Nanobody design against a Dictyostelium NADH dehydrogenase subunit

The target is NADH dehydrogenase [ubiquinone] 1 alpha subcomplex subunit 8 from Dictyostelium, an accessory subunit of respiratory complex I. The site is mostly helical and takes in the end of the chain shown. The binder is a 122-residue nanobody, numbered sequentially rather than by an antibody scheme.

Target sequence: MESFTRAELVAQRDGVWAVCGEVFEAYEKCRMEKGSDPELCLRESTAVVGCSQKVMREIVKNCQKELNESVKCIEENNMRTIPCEEENKAFNECFDKLVAPKFL

Starting nanobody: QVQLVESGGGLVQAGGSLRLSCAASGLFSDINIVGWFRQAPGKEREFVAAILSGRYTVYADSVKGRFTISRDNSKNTQYLQMNSLKPEDTAVYYCAARQADFGSGGFRAPYWGQGTQVTVSS

The site spans three stretches of the target: Trp17 to Ala26, Arg43 to Lys54, and Asn92 to the terminal Leu104. All structures and outcomes here are computed, with binding judged from how predicted interfaces score, so nothing has been measured. Each variant is made from, and compared with, the best design so far, called the incumbent. Changes always refer to binder residues.

1. Arg98→Phe + Phe107→Trp, both in CDR3, underperforms badly in silico. In the starting design, Arg98 forms a salt bridge with target Glu22 and hydrogen-bonds to the backbone of target Val19 and Phe103, while binder Phe107 rests against target Val19 and Cys51. Phenylalanine cannot make those polar bonds, and tryptophan needs more room. Either could be the problem, as the variant yields no reliable complex to inspect.

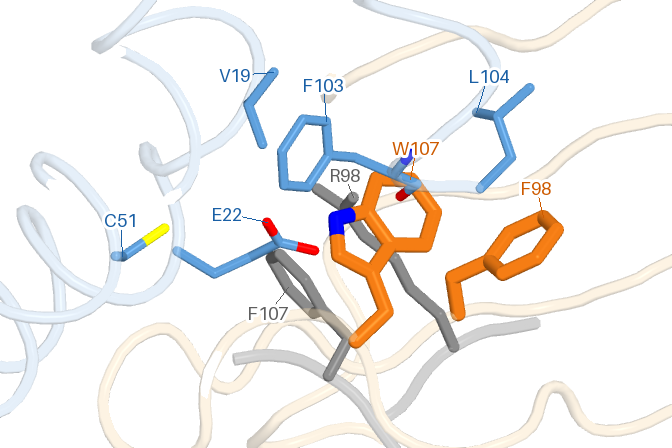
Arg98→Phe + Phe107→Trp laid onto the earlier pose near target Val19, Glu22, Cys51 and Phe103, with old side chains gray, new ones orange and target residues blue. These views use one predicted model apiece and draw its polar contacts as dashes; the text counts only contacts that most of the models share.

2. With Arg55→Ile + Arg98→Tyr, predicted affinity decreases sharply, and the binder's position is again uncertain. CDR2 Arg55 pairs with target Glu25, so this variant removes the salt bridges to two neighboring glutamates at once. Losing both positive charges beside an acidic patch is a plausible cause, though their shares cannot be separated.

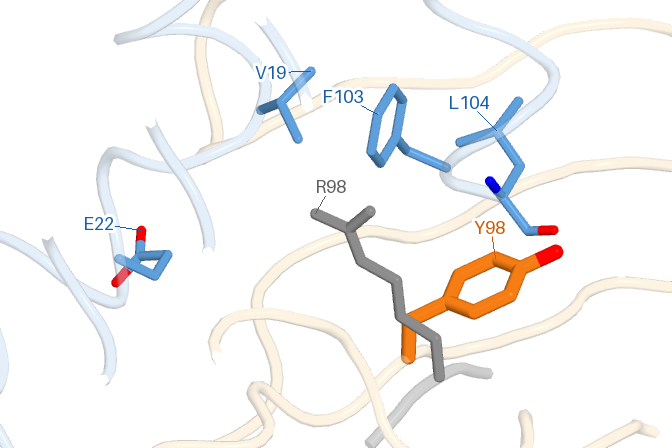
Arg98→Tyr with target Val19, Glu22, Phe103 and Leu104.

3. Ile31→Asn + Ser53→Tyr is expected to be a stronger binder and becomes the incumbent. In CDR1, Ile31 has no consistent contact, whereas asparagine hydrogen-bonds to target Glu25. In CDR2, the small Ser53 bonds to target Glu22 and the backbone of Ala18 and Gly21. Tyrosine instead lies across Trp17, Ala18, Gly21 and Glu22, bonds to Glu25, and makes a main-chain bond with Ala18. This broader coverage seems to outweigh the loss of binder Asn32's bond to Glu22 and some reshuffled packing around target Leu104.

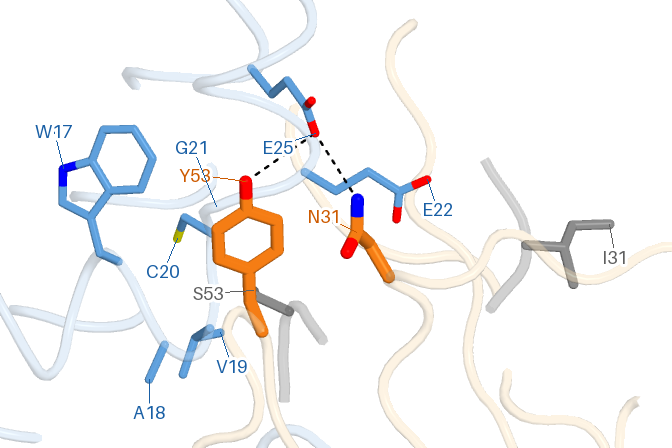
Ser53→Tyr + Ile31→Asn with target Trp17, Ala18, Gly21, Glu22 and Glu25.

4. Ala96→Phe + Arg98→Leu is far inferior by the score and has no dependable docked structure. Binder Ala96 only grazes target Leu104, while Arg98 now leans on that leucine and bonds to the backbone of target Phe103. The new ring may crowd the target's tail, and leucine at 98 cannot supply the hydrogen bond. Every failed replacement of Arg98 comes with a second change, so the case for arginine is suggestive only.

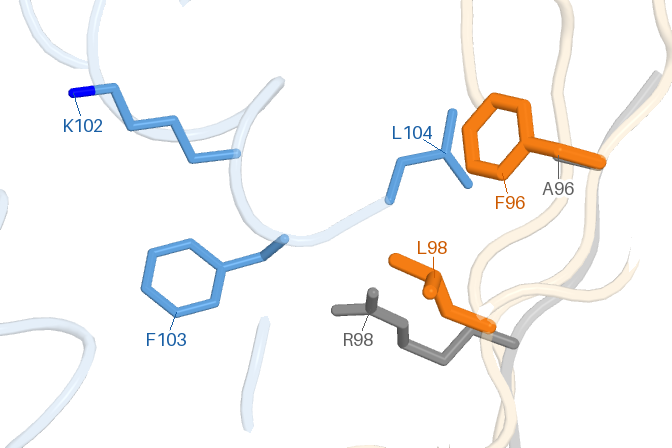
Arg98→Leu + Ala96→Phe laid onto the earlier pose beside target Lys102, Phe103 and Leu104.

5. Ala100→Leu in CDR3 leaves predicted affinity about the same. The binder's alanine already touches target Glu22, and leucine extends that contact to Val23. There appears to be room for a larger side chain but little reward for it, and the incumbent keeps alanine.

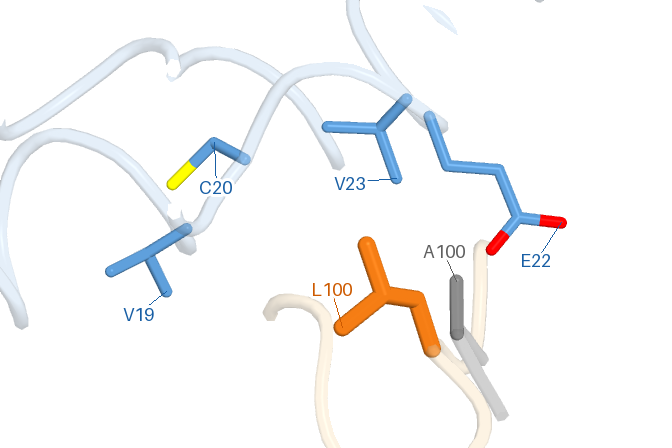
Ala100→Leu with target Val19, Glu22 and Val23.

6. The variant Val58→Ile + Gly106→Ala underperforms in silico. In CDR2, isoleucine keeps valine's contacts with target Asp96 and Ala100 and adds Pro101. In CDR3, Gly106 only skims target Lys54, while alanine sits against Cys51. These added contacts do not explain the decline. Lost backbone freedom at the glycine is one possibility.

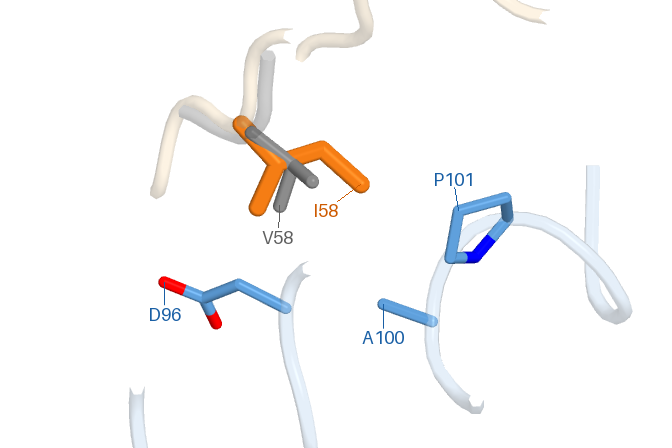
Val58→Ile with target Asp96, Ala100 and Pro101.

7. Predicted affinity increases with Ile33→Gln + Phe107→Leu, and both changes are carried forward. CDR1 Ile33 touches target Val19 and Leu104, and glutamine trades that packing for a hydrogen bond to the Val19 backbone. Leucine at 107 keeps the contact with target Cys51 but gives up Val19, and nearby binder Gly105 gains a backbone bond to target Lys54. The smaller side chain may let CDR3 settle better, but this comparison alone cannot say which change helps.

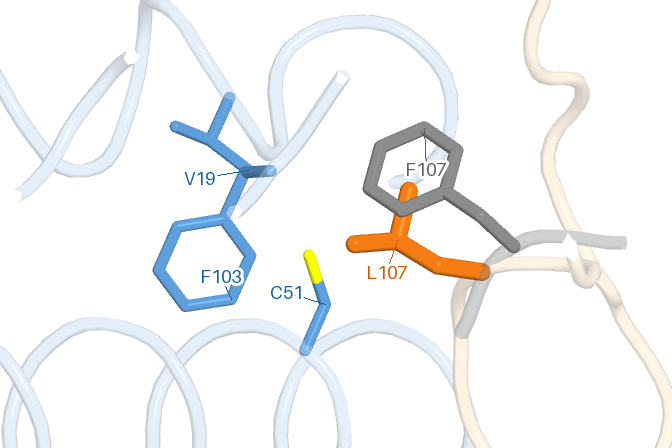
Phe107→Leu with target Val19, Cys51 and Phe103.

8. Ala100→Leu, now on the new incumbent, is about level by the score. Leucine again reaches target Val23, but binder Phe102 loses its own contact there, and the backbone bond from position 100 to target Glu22 disappears. The bond to target Lys54 shifts from binder Gly105 to Ser104. This looks like an exchange of contacts with no net gain, so alanine stays.

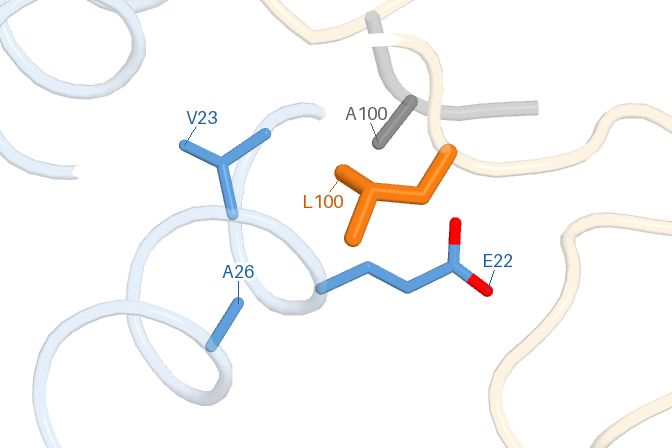
Ala100→Leu with target Glu22, Val23 and Ala26.

9. Tyr53→Thr + Gly105→Val is expected to be a much weaker binder. Threonine stays against target Trp17, Ala18 and Gly21 but no longer reaches Glu22 or Glu25. Valine at 105 leans on target Lys54 and makes a backbone bond with Cys51, replacing glycine's bond to Lys54. Binder Phe47 also loses target Leu104, and Tyr56 loses target Phe95. Both the shorter side chain at 53 and a stiffer CDR3 could contribute.

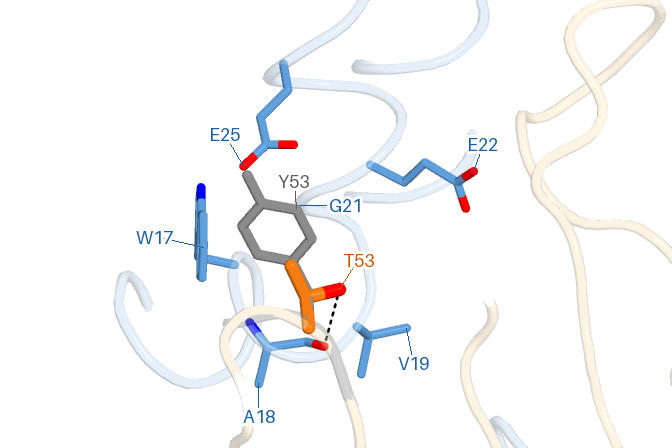
Tyr53→Thr with target Trp17, Ala18, Gly21, Glu22 and Glu25.

10. Pro110→Tyr, late in CDR3, is inferior by the score. Proline hardly meets target Leu104, whereas tyrosine lies against it and hydrogen-bonds to its backbone. However, binder Gly105 loses its bond to target Lys54. Proline may help shape the loop, which could be worth more than an extra direct contact.

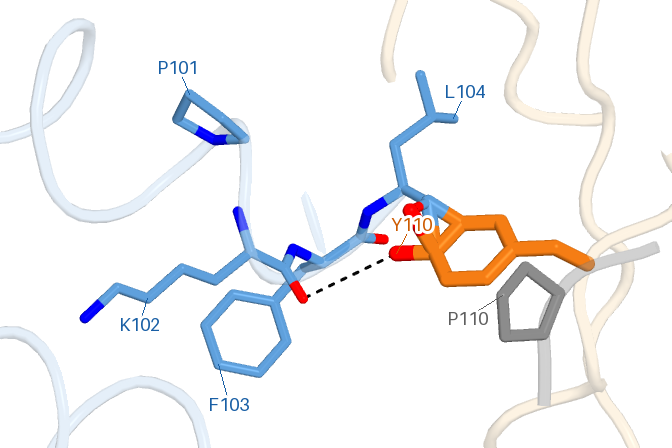
Pro110→Tyr with target Pro101, Lys102, Phe103 and Leu104.

11. The reversion Gln33→Ile outperforms the incumbent in silico and replaces it. The hydrogen bond to the target's Val19 backbone goes, packing against Val19 and Leu104 returns, and binder Ala96 now meets Leu104 too. A nonpolar side chain evidently suits the space between these two nonpolar residues. This design differs from variant 3 only by Phe107→Leu, so the gain in variant 7 can be credited to the leucine.

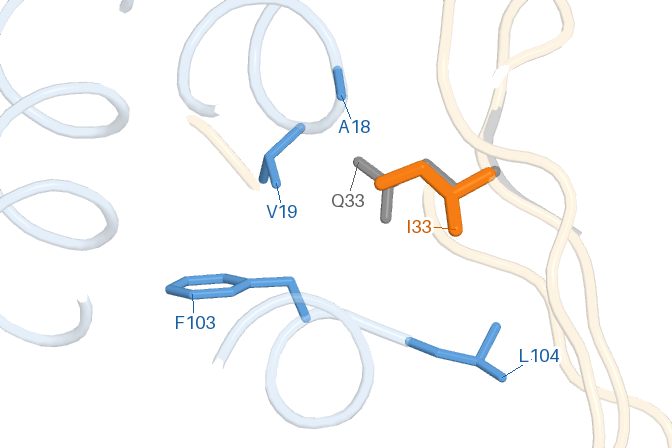
Gln33→Ile with target Ala18, Val19, Phe103 and Leu104.

12. For Ile33→Gln + Tyr53→Leu, predicted affinity decreases steeply, and no credible binding mode emerges. Glutamine gives up the packing just restored, but variant 7 tolerates it and differs from this one only at position 53. That points to the leucine, which has neither tyrosine's flat ring to lay along the target helix nor a polar group to offer target Glu25.

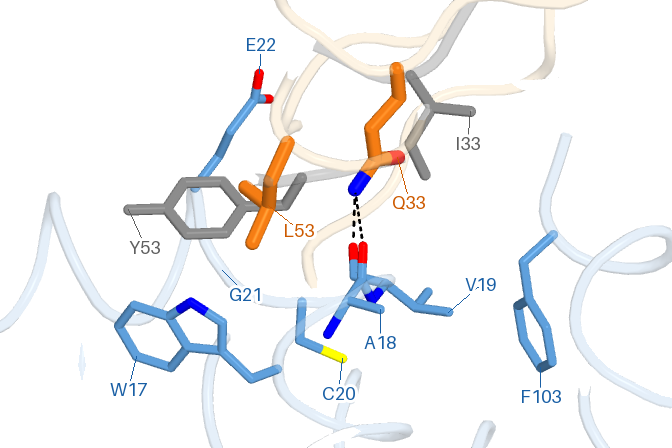
Tyr53→Leu + Ile33→Gln with target Trp17, Ala18, Val19, Gly21 and Glu22.

13. Tyr56→Leu + Ser104→Thr falls far below the incumbent by the score and cannot be placed on the target with confidence. CDR2 Tyr56 spans two target helices, touching Ala18, Phe95 and Asp96 and hydrogen-bonding to Asp96. Binder Ser104 merely brushes target Thr46 and Gly50. Losing the tyrosine is the likelier cause, although a branched side chain at 104 might also disturb CDR3.

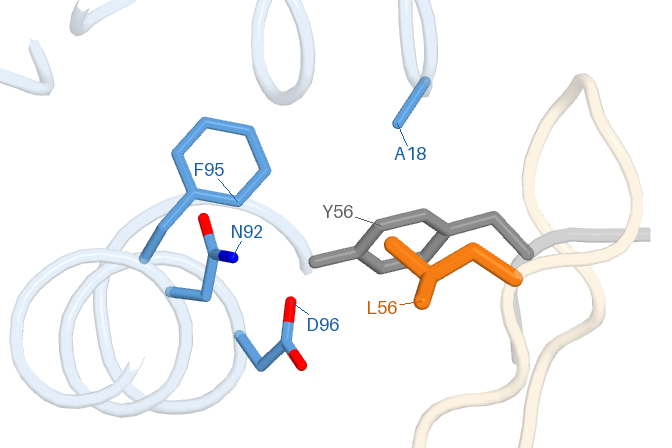
Tyr56→Leu with target Ala18, Asn92, Phe95 and Asp96.

14. Leu52→Tyr in CDR2 is superior by the score and becomes the incumbent. Leucine contacts only target Ala18. Tyrosine keeps that contact, reaches across to target Ala100 and hydrogen-bonds to its backbone. Tying the two helices together apparently more than repays the loss of binder Val58's contact with that alanine and of Arg98's bond to target Phe103.

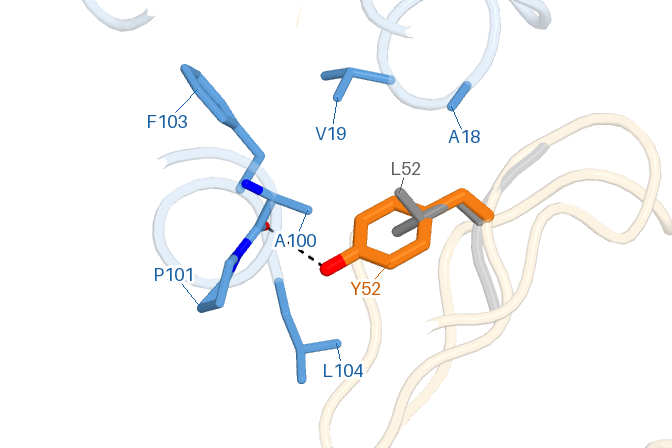
Leu52→Tyr with target Ala18, Val19, Ala100 and Pro101.

15. Tyr53→Arg + Gly105→Thr is expected to be a weaker binder. Arginine forms a salt bridge with target Glu25 and still touches Ala18 and Gly21, but it loses Trp17 and Glu22. Binder Ser29 also loses its bond to Glu22, while threonine at 105 preserves the backbone bond to target Lys54. A charge pair may be a poor substitute for the ring's coverage, though threonine could carry a cost of its own.

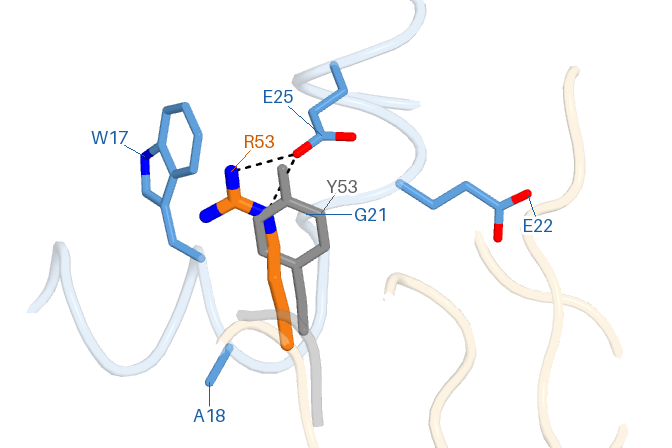
Tyr53→Arg with target Trp17, Ala18, Gly21, Glu22 and Glu25.

16. Leu107→Ile makes no appreciable difference in silico. In this incumbent, leucine rests on target Phe103, while isoleucine has only glancing contact with Val19, Cys51, Lys54 and Phe103. Close packing here therefore seems unnecessary, and the earlier gain may have come from shedding phenylalanine's bulk. Leucine is retained.

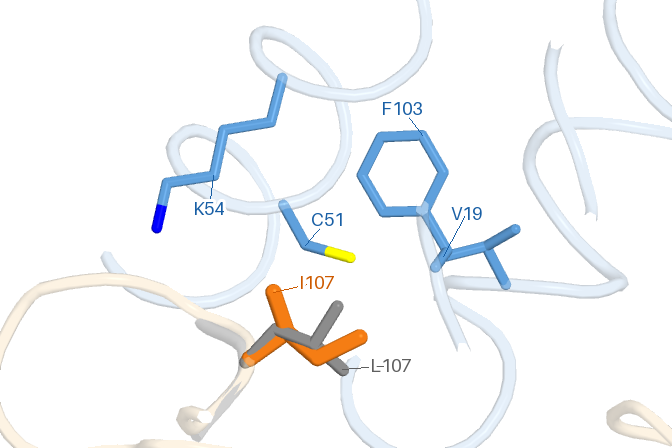
Leu107→Ile with target Val19, Cys51, Lys54 and Phe103.

17. With the reversion Tyr53→Ser, predicted affinity decreases. Serine bonds to the backbone of target Ala18 and Gly21, but gives up the packing on Trp17, Gly21 and Glu22 and the bond to Glu25. As a lone change, this shows that tyrosine itself contributes, probably by combining broad coverage with a polar tip. The incumbent stands.

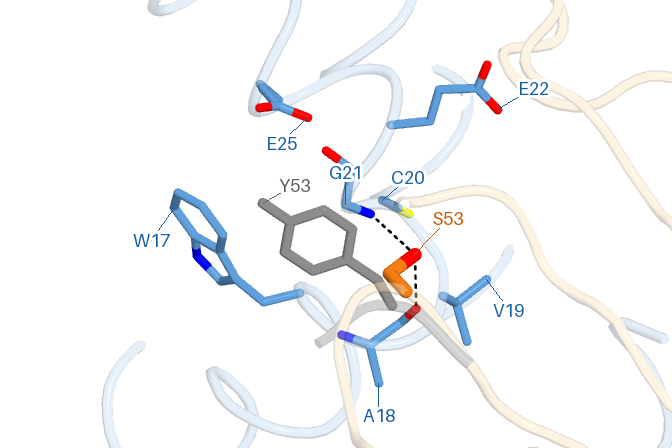
Tyr53→Ser with target Trp17, Ala18, Gly21, Glu22 and Glu25.

The best design overall is variant 14, which carries Ile31→Asn + Leu52→Tyr + Ser53→Tyr + Phe107→Leu. It is expected to be a much stronger binder than the starting nanobody, and its interface is predicted with confidence.

Final nanobody: QVQLVESGGGLVQAGGSLRLSCAASGLFSDNNIVGWFRQAPGKEREFVAAIYYGRYTVYADSVKGRFTISRDNSKNTQYLQMNSLKPEDTAVYYCAARQADFGSGGLRAPYWGQGTQVTVSS

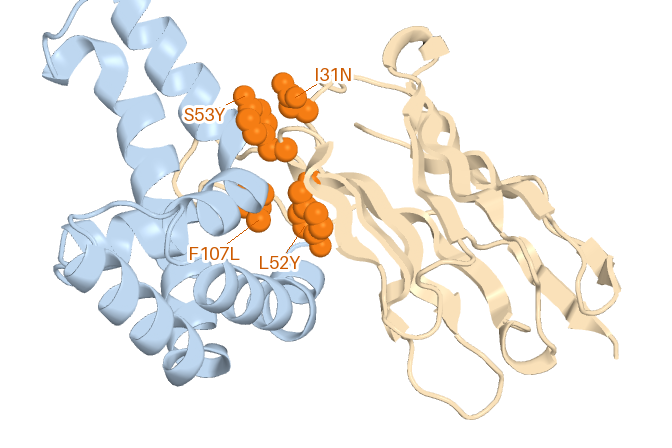
The whole final complex, with the target pale blue, the binder pale orange and the side chains that differ from the start as orange spheres.

Against this target, the predictions favor CDR2 tyrosines that both pack and hydrogen-bond. Binder Tyr53 covers the target helix from Trp17 to Glu22 and reaches Glu25, while Tyr52 links target Ala18 to Ala100. Tyr56, which links Ala18 to Asp96, also looks worth keeping. Polar CDR1 side chains suit the acidic patch, with Ser29 on target Glu22 and Asn31 on Glu25, although neither is tested alone.

Around target Leu104, the predictions favor nonpolar packing from binder Ile33, joined in the final model by Phe37, Phe47, Ala50 and Ala96. Arg98 is best retained, as it touches that leucine and bonds to the backbone of target Lys102. Elsewhere in CDR3, Phe102 covers target Val23, Ala26, Arg43 and Glu44, and position 107 does better with leucine or isoleucine than with phenylalanine.

The predictions argue against giving up the CDR2 tyrosines, putting glutamine at 33, or replacing Pro110 with tyrosine. Less certainly, they also discourage replacing Gly105 or Gly106. Adding CDR3 bulk simply to touch more of the target brings no predicted gain in any variant tried.